# Substitutions in a nanobody directed at an eel chemokine-like protein

The target was a chemokine interleukin-8-like domain-containing protein from eels (Anguilliformes), and the sequence used may represent one domain of it. The site comprised short stretches of strand and neighbouring loops, with charged side chains lying beside aromatic and aliphatic ones.

Target sequence: MHNIWKCTMLVILLACGITAQLSKLRRPNKGTISCCQSVSKMPITYGVTGYKQQKANGRCVDAIIFYTEKGEVCSHPEAHWVKKKMNEVPMIP

Starting binder, a 115-residue nanobody (VHH): QVQLVESGGALVQPGGSLRLSCAASGFTLSRALIRWYRQAPGKEREWVAGMLGGSGKASYEDSVKGRFTISRDDARNTVYLQMNSLKPEDTAVYYCNVIFGQIYWGQGTQVTVSS

In silico complex, binder last:
Amino acid sequence: MHNIWKCTMLVILLACGITAQLSKLRRPNKGTISCCQSVSKMPITYGVTGYKQQKANGRCVDAIIFYTEKGEVCSHPEAHWVKKKMNEVPMIP
Amino acid sequence: QVQLVESGGALVQPGGSLRLSCAASGFTLSRALIRWYRQAPGKEREWVAGMLGGSGKASYEDSVKGRFTISRDDARNTVYLQMNSLKPEDTAVYYCNVIFGQIYWGQGTQVTVSS
Repeated sequence: MHNIWKCTMLVILLACGITAQLSKLRRPNKGTISCCQSVSKMPITYGVTGYKQQKANGRCVDAIIFYTEKGEVCSHPEAHWVKKKMNEVPMIP
Repeated sequence: QVQLVESGGALVQPGGSLRLSCAASGFTLSRALIRWYRQAPGKEREWVAGMLGGSGKASYEDSVKGRFTISRDDARNTVYLQMNSLKPEDTAVYYCNVIFGQIYWGQGTQVTVSS
């Protein structure tokens, strides 16, 4: 498997940045968060230990916040994988 | 009572190495999600490294990959952050973060990388 070929096969050279942007959209928040202002339906492919539910309030939106080895991830409450994951890990008060 | 105590922060020269420790009491670290965060002056706190409970699988922020290593000593109930090839950009207060039923933070340890 050639990493250069994966980039080339998926996208033209300029479109390689599109794949990187999609990865950034799913990327865990680098900082600690006070609230999620946006959410994604993309599944988390790495370890998750717990979650917290956030109700919409001001700039904060309805979200499920997953605690992961890479930081917090803001997830859409109605995604099927999110509901399944919430049954697999505990809620963190 | 749960406590997290960080230690090992110091002043070091660029290119140097340092090992931070986070000793836990009141619960078993090997089952917890463990993360290291840092906060540089005038910047927001940022995730540096994490380790899953049980398996001990480790993950790193891109700017520290290959230089930093998170590890856990279950007998001492302590997690470490080995920091090699230190750069001035690594200057920050480093915080131990643990998730086990609740969210716990240490008080932080200062790391300064300067000539």

Residues are numbered sequentially along each chain, without an antibody numbering scheme. Every structure described here, and every gain, loss or lack of change in binding, was computed rather than measured.

In the starting model, the binder's CDR1 and CDR2 loops gathered around target Glu69, while CDR3 lay against target Tyr67 and Ile92. The binder's framework also met target Lys30 and Thr32. Each mutant was made from the parent sequence, meaning the best design at that point.

## Leu33Trp and Gly50Tyr

Binder Leu33, in CDR1, rested against target Thr49, Thr68 and Glu69, while Gly50, in CDR2, only grazed Glu69. Applied to the parent sequence, Leu33Trp with Gly50Tyr was predicted to disfavor binding. The mutant could not be placed reliably on the target. Two bulky aromatic rings may have crowded the region around Glu69, although their effects were not separated.

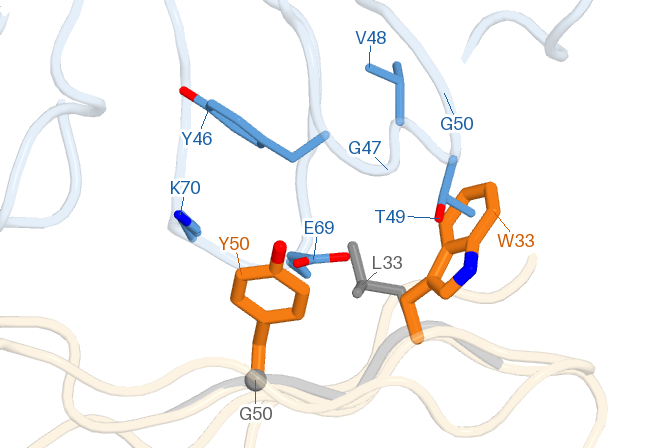
Leu33Trp and Gly50Tyr overlaid on the parent pose, with old side chains in gray, new ones in orange and target residues, including Thr49 and Glu69, in blue. Throughout, dashed lines are the polar contacts of just the one model drawn; only those that persist from model to model count as bonds in the text.

## Phe100Tyr

Binder Phe100, in CDR3, had no persistent contact with the target. The binder with Phe100Tyr was expected to bind about as avidly as the parent sequence, which was retained. The tyrosine also found no partner, probably leaving its added hydroxyl with little to do. Elsewhere, binder Trp47 gained packing against target Lys30, and binder Lys57 lost its salt bridge to target Glu69.

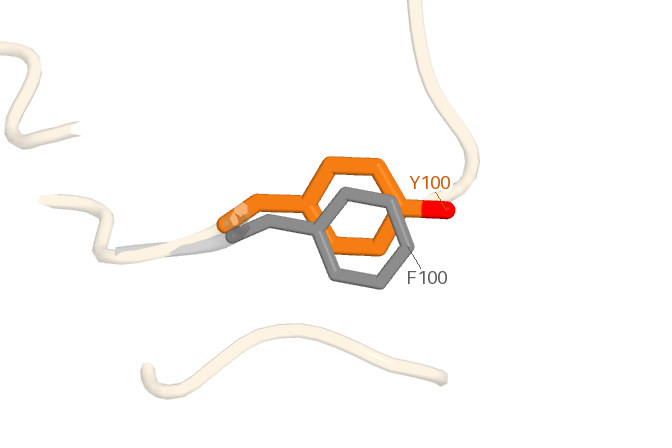
Phe100Tyr, with no target residue near enough to be drawn.

## Lys57Arg

Binder Lys57, in CDR2, formed a salt bridge with target Glu69. Under Lys57Arg, the predicted affinity did not move appreciably, and the substitution was not kept. Arginine made the same salt bridge, suggesting that either positive group served equally well.

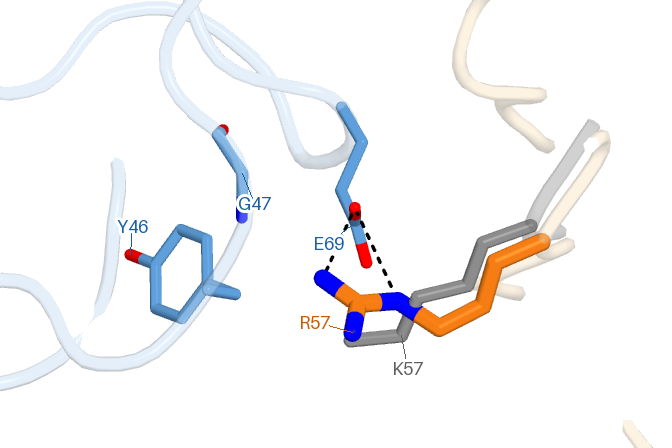
Lys57Arg beside target Tyr46, Gly47 and Glu69.

## Ser59Arg and Ile99Trp

Binder Ser59, in CDR2, hydrogen-bonded to target Glu69 and lay against Lys70, while binder Ile99, in CDR3, contacted target Tyr67 and Ile92. With Ser59Arg and Ile99Trp, the modelled grip on the target was looser than before. No dependable binding geometry emerged. Both substitutions enlarged residues already touching the target, so either could have spoiled the fit.

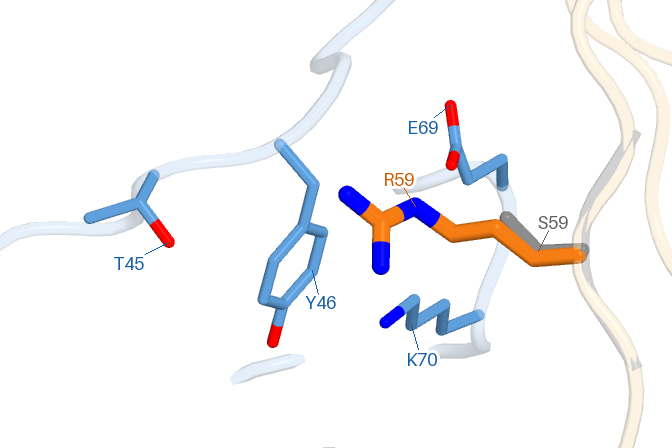
Ser59Arg overlaid on the parent pose, near target Tyr46, Glu69 and Lys70.

## Gly50Lys, Leu52Arg, Ser59Lys and Gly101Phe

Binder Gly50, Leu52 and Ser59 all bordered target Glu69, with Leu52 also touching target Gly47. In CDR3, Gly101 brushed target Ile92 and Pro93. Introducing three basic residues and a phenylalanine at these positions greatly worsened predicted binding. The arrangement of the complex became uncertain. Positive charge might seem suited to a glutamate, but there may have been too little room for such long side chains.

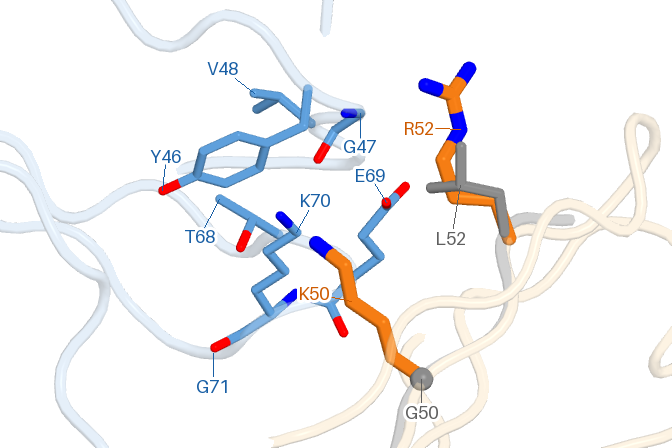
Leu52Arg and Gly50Lys overlaid on the parent pose, near target Gly47, Glu69 and Lys70.

## Ser59Asp

Ser59Asp put a carboxylate in place of the binder hydroxyl beside target Glu69. This substitution tended to worsen computed binding. The mutant had no well-defined position on the target. Repulsion was a plausible cause, since aspartate shares the charge of Glu69 and its ionized side chain cannot donate a hydrogen bond.

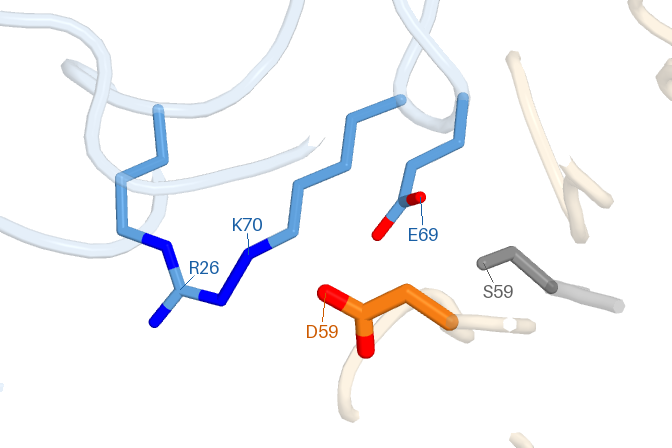
Ser59Asp with target Arg26, Glu69 and Lys70.

## Leu33Arg

Binder Leu33 presented a nonpolar surface to target Thr49, Thr68 and Glu69. Applied alone to the parent sequence, Leu33Arg was predicted to disfavor binding strongly. New contacts could not be assigned with confidence. Partly burying a charged group probably cost more than any attraction to Glu69 could repay.

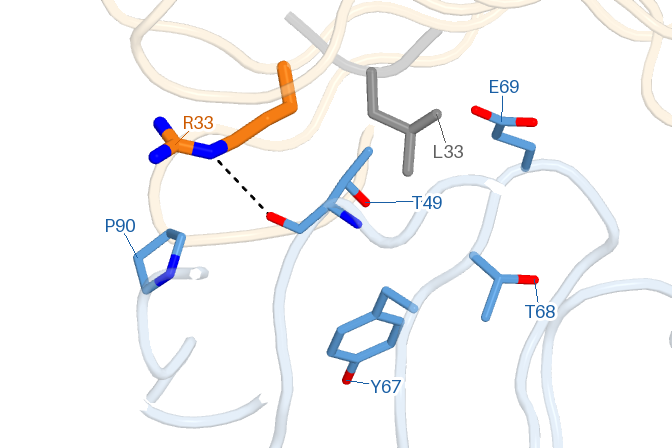
Leu33Arg with target Thr49, Tyr67, Thr68 and Glu69.

## Leu33Asn, Ile99Phe, Gly101Ile and Ile103Tyr

This mutant made binder position 33 polar beside target Thr49. It also enlarged three CDR3 residues: Ile99 and Ile103, which leaned on target Tyr67 and Ile92, and the intervening Gly101. The resulting binder was expected to bind far less avidly than the parent sequence. No trustworthy complex was obtained. Lost nonpolar packing in CDR1 and crowding in CDR3 were both possible explanations.

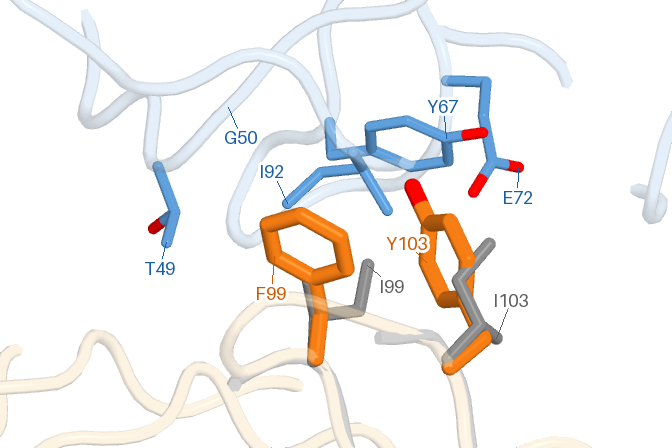
Ile103Tyr and Ile99Phe overlaid on the parent pose, near target Thr49, Tyr67 and Ile92.

## Leu52Arg, Ser59Gly, Ile99Phe and Gly101Pro

Binder Leu52 and Ser59 both touched target Glu69, and binder Ile99 and Gly101 lay by target Ile92. Under these four substitutions, the computed affinity moved downward, leaving the starting design as the parent sequence. The mutant's binding mode was unresolved. Glycine removed a hydroxyl, proline restricted the CDR3 backbone, and the other changes added bulk or charge, any of which could have contributed.

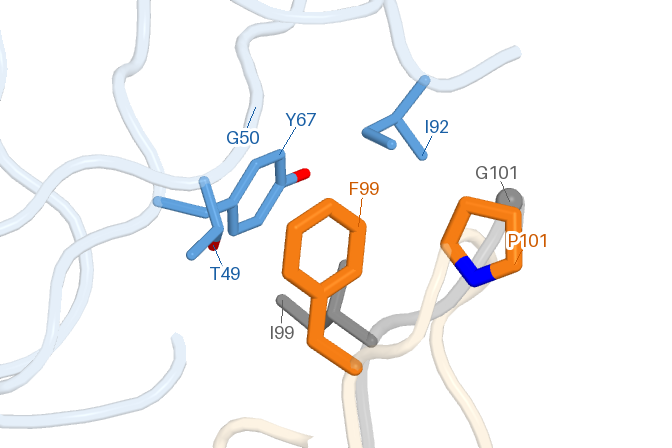
Ile99Phe and Gly101Pro with target Thr49, Tyr67 and Ile92.

## Ala58Gly and Ser59Asn

In CDR2, binder Ala58 made no lasting target contact, whereas its neighbour Ser59 hydrogen-bonded to target Glu69. With Ala58Gly and Ser59Asn, the predicted grip was far tighter than before, and this mutant became the parent sequence.

Asn59 preserved the hydrogen bond and the packing against target Glu69 and Lys70, while Gly58 remained out of steady contact. The backbone of binder Leu52 gained a hydrogen bond to Glu69 and binder Ile99 reached target Thr49, although the Lys57 salt bridge was lost. The backbone freedom of glycine may have let CDR2 settle around Glu69, but neither substitution was tested alone.

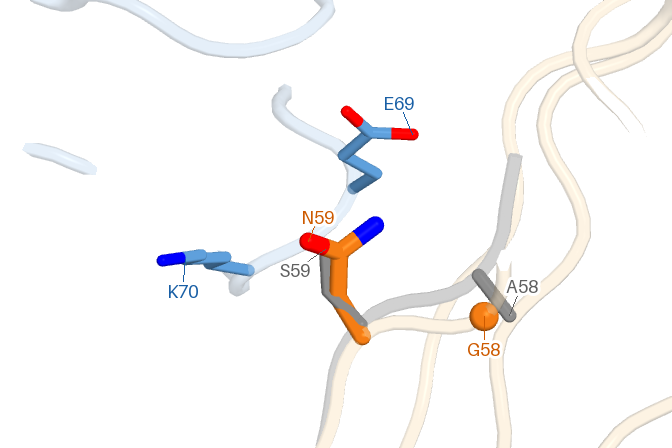
Ser59Asn and Ala58Gly near target Glu69 and Lys70, with the earlier binder overlaid on the mutant's pose.

## Gly50Ala, Leu52Ile, Ser55Ala and Ile99His

Binder Gly50 and Leu52 adjoined target Glu69, Ser55 had no regular partner, and Ile99 covered target Thr49, Tyr67 and Ile92. The computed consequence of these substitutions for complex formation was a large loss. No reliable pose was found. An added methyl at position 50 or a β-branched residue at 52 may have disturbed CDR2, and the polar histidine may have suited the Tyr67 surface poorly.

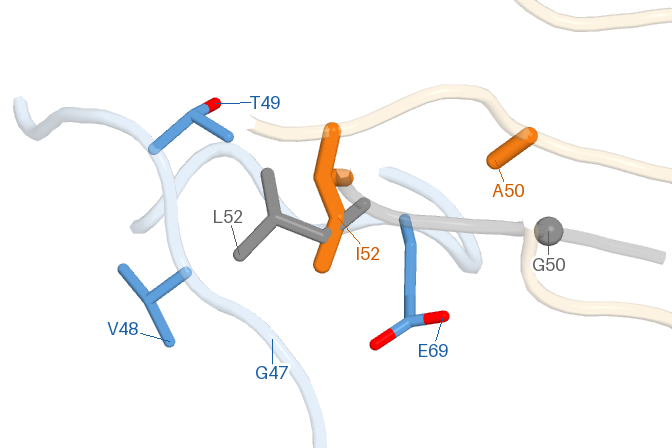
Leu52Ile and Gly50Ala with target Gly47, Val48, Thr49 and Glu69.

## Leu33Ser, Gly50Asp, Leu52Ser and Asn59Tyr

All four binder positions bordered target Glu69, and Leu33 now touched target Tyr67 as well as Thr49 and Thr68. Taken together, these substitutions worsened modelled binding severely. The interface could not be defined. The mutant shed nonpolar surface, placed an acid near Glu69 and added a large ring at position 59, so no single cause could be identified.

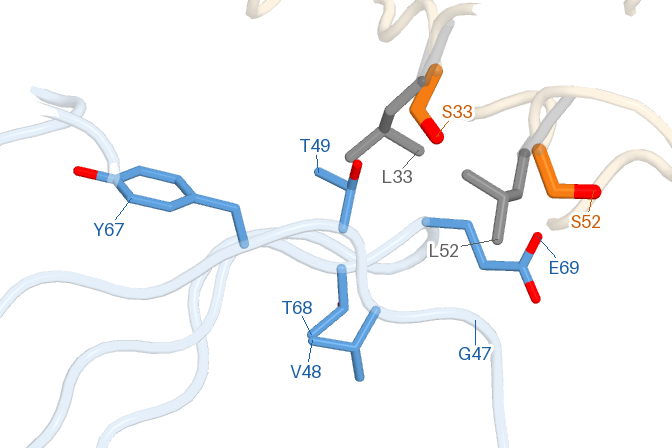
Leu33Ser and Leu52Ser overlaid on the parent pose, near target Gly47, Thr49, Tyr67 and Glu69.

## Leu33Met

Binder Leu33 sat against target Thr49, Tyr67, Thr68 and Glu69. Applied to the parent sequence, Leu33Met was predicted to favor binding, and it was carried forward. Methionine gave up Tyr67, reached target Val48 and kept the other contacts. Its unbranched, flexible side chain probably followed this surface more closely than leucine did, without the charge that accompanied the length of arginine.

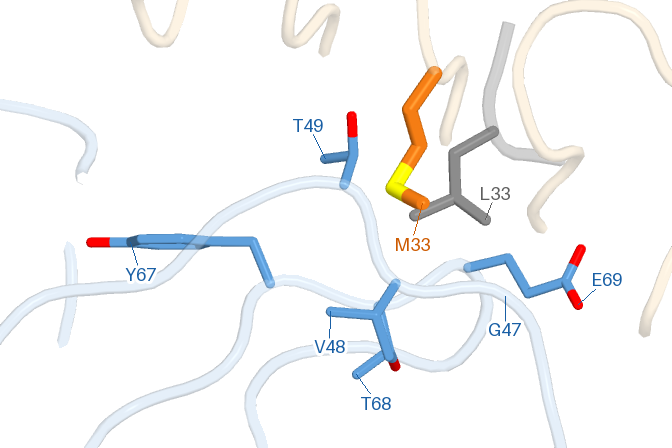
Leu33Met with target Val48, Thr49, Tyr67, Thr68 and Glu69.

## Gly56Asp

Binder Gly56, in CDR2, did not consistently touch the target. The binder with Gly56Asp was expected to bind about as avidly as the parent sequence, and the substitution was not adopted. Aspartate likewise made no stable contact. Unlike the acid at position 59, it was presumably far enough from target Glu69 to be tolerated.

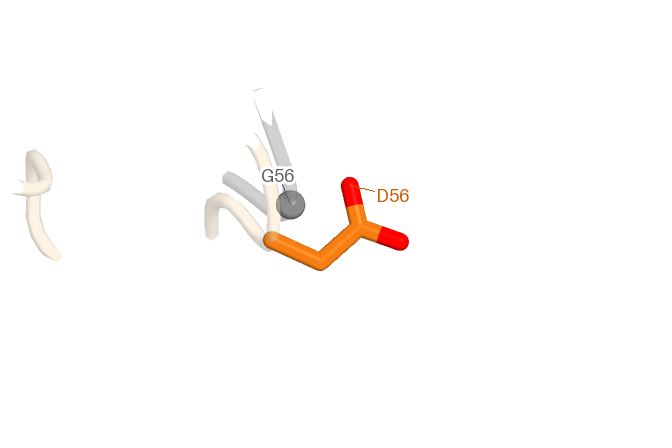
Gly56Asp, with no target residue within drawing range.

## Gly101Asn and Ile103Val

In CDR3, binder Gly101 skimmed target Ile92 and Pro93, and Ile103 rested on target Tyr67 and Ile92. Under Gly101Asn and Ile103Val, the predicted affinity was essentially unmoved, so the parent sequence stood.

Asn101 remained marginal, and the shorter Val103 kept only Tyr67. Binder Met33 picked up target Tyr67 and binder Ile99 picked up Ile92, while framework Tyr37 lost a hydrogen bond that it had made to target Glu72 in the parent. These small changes may have offset one another.

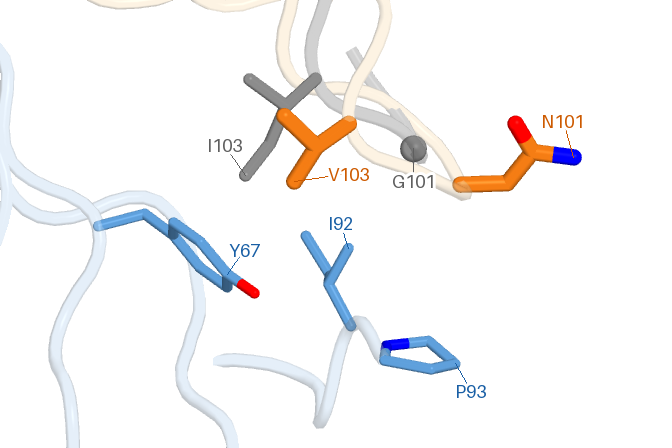
Ile103Val and Gly101Asn with target Tyr67, Ile92 and Pro93.

## Arg35Leu and Gly101Asp

Binder Arg35, in CDR1, formed a salt bridge with target Glu72, hydrogen-bonded to the backbone of Thr68 and lay along Glu69. Binder Gly101 only lightly touched target Ile92 and Pro93. With Arg35Leu and Gly101Asp, the modelled grip was far looser than before. The mutant adopted no convincing position. Leucine could supply none of arginine's polar interactions, which was the likeliest explanation, although a contribution from Asp101 was not excluded.

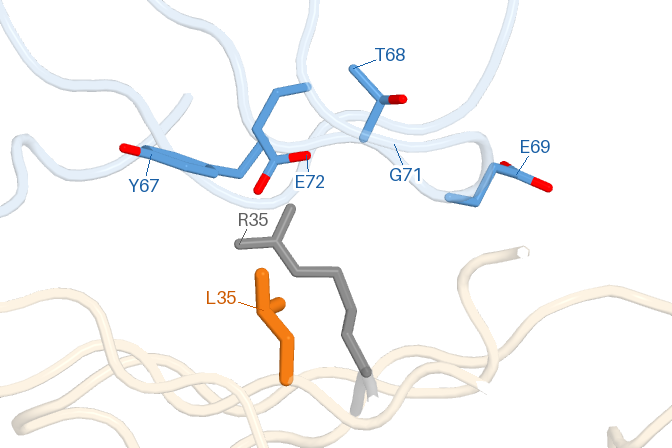
Arg35Leu with target Thr68, Glu69 and Glu72.

## Leu52Ser, Asn59Ser, Gln102Arg and Ile103Val

Binder Leu52 touched target Gly47, and both its backbone and Asn59 hydrogen-bonded to target Glu69. In CDR3, Gln102 grazed target Ile92, and Ile103 contacted target Tyr67 and Ile92. This combination tended to improve predicted binding, and the mutant became the parent sequence.

Ser52 and Ser59 both hydrogen-bonded to Glu69, Arg102 stayed peripheral, and Val103 retained only Tyr67. Binder Trp47 gained packing against target Lys30, while binder Tyr37 lost its bond to target Glu72. Small hydroxyl side chains may have suited the Glu69 carboxylate, but no substitution could be credited individually. The result did show that Asn59 was dispensable in this background, and that Ser52, previously part of an unfavorable combination, could be accommodated.

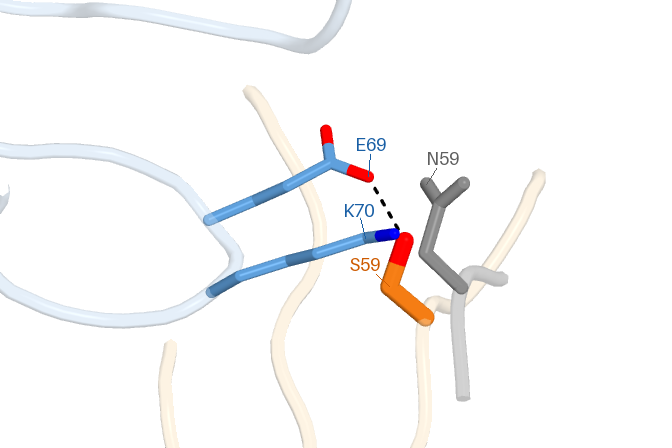
Asn59Ser with target Glu69 and Lys70.

## Met33Leu and Gly101Arg

Binder Met33 lay across target Val48, Thr49, Thr68 and Glu69, and Gly101 sat at the edge of target Ile92 and Pro93. Applied to the parent sequence, Met33Leu with Gly101Arg was predicted to disfavor binding and was not kept.

Leucine regained Tyr67 but lost Val48, Arg101 made only glancing contact, and binder Ile99 exchanged target Thr49 for Ile92. The loss agreed with the earlier preference for methionine, although Arg101 could also have contributed.

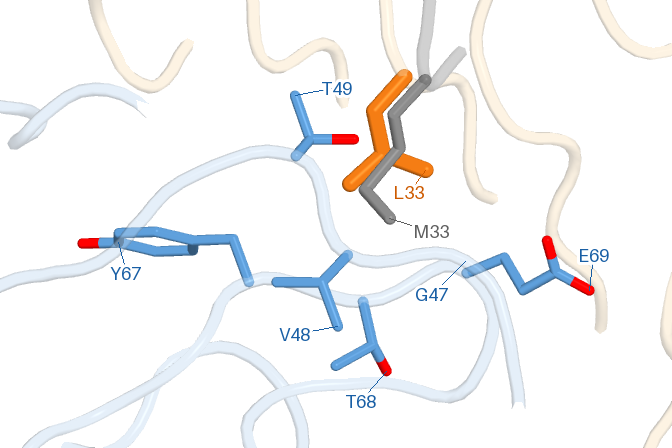
Met33Leu with target Val48, Thr49, Tyr67, Thr68 and Glu69.

## The resulting design

The best design carried Leu33Met, Leu52Ser, Ala58Gly, Gln102Arg and Ile103Val, with position 59 restored to serine. It was predicted to bind far better than the starting nanobody, and its interface was modelled with confidence.

Final sequence: QVQLVESGGALVQPGGSLRLSCAASGFTLSRAMIRWYRQAPGKEREWVAGMSGGSGKGSYEDSVKGRFTISRDDARNTVYLQMNSLKPEDTAVYYCNVIFGRVYWGQGTQVTVSS

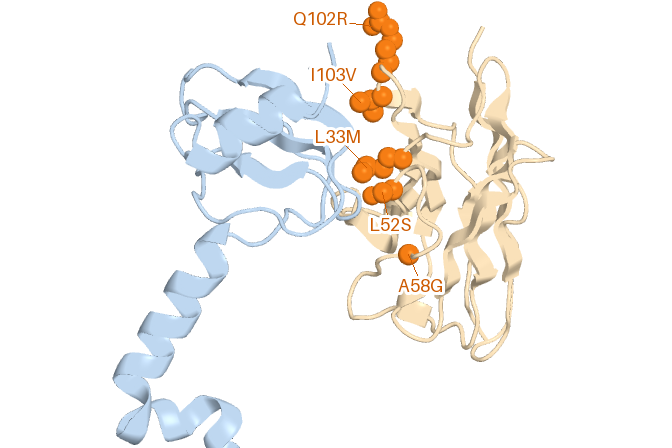
The whole final complex, with the target in pale blue, the binder in pale orange and side chains that differ from the start as orange spheres.

## What the predictions favored

The predictions favored compact, neutral hydrogen-bond donors around target Glu69: serine or asparagine at binder position 59 and, in the best design, serine at 52. A salt bridge from position 57 was unnecessary. Glycine at 58 accompanied the largest gain, and every mutant that replaced Gly50 fared worse, although neither position was changed alone.

At binder position 33, flexible, nonpolar methionine was preferred, reaching target Val48. Arg35 supplied the positive partner for target Glu72, and aliphatic residues at 99 and 103 covered target Tyr67. The framework, which was never varied, completed the interface: Trp47 and Glu61 engaged target Lys30, Trp47 also met Glu69 and Lys70, and Tyr37, Trp105 and the backbone of Arg45 met target Thr32.

The clearest substitutions to avoid were arginine at binder position 33 and aspartate at 59. Evidence from combined mutants also argued against removing Arg35, crowding target Glu69 with long or aromatic side chains, and placing a ring at position 99. Changes outside the contact surface, at binder positions 56 and 100, made little predicted difference.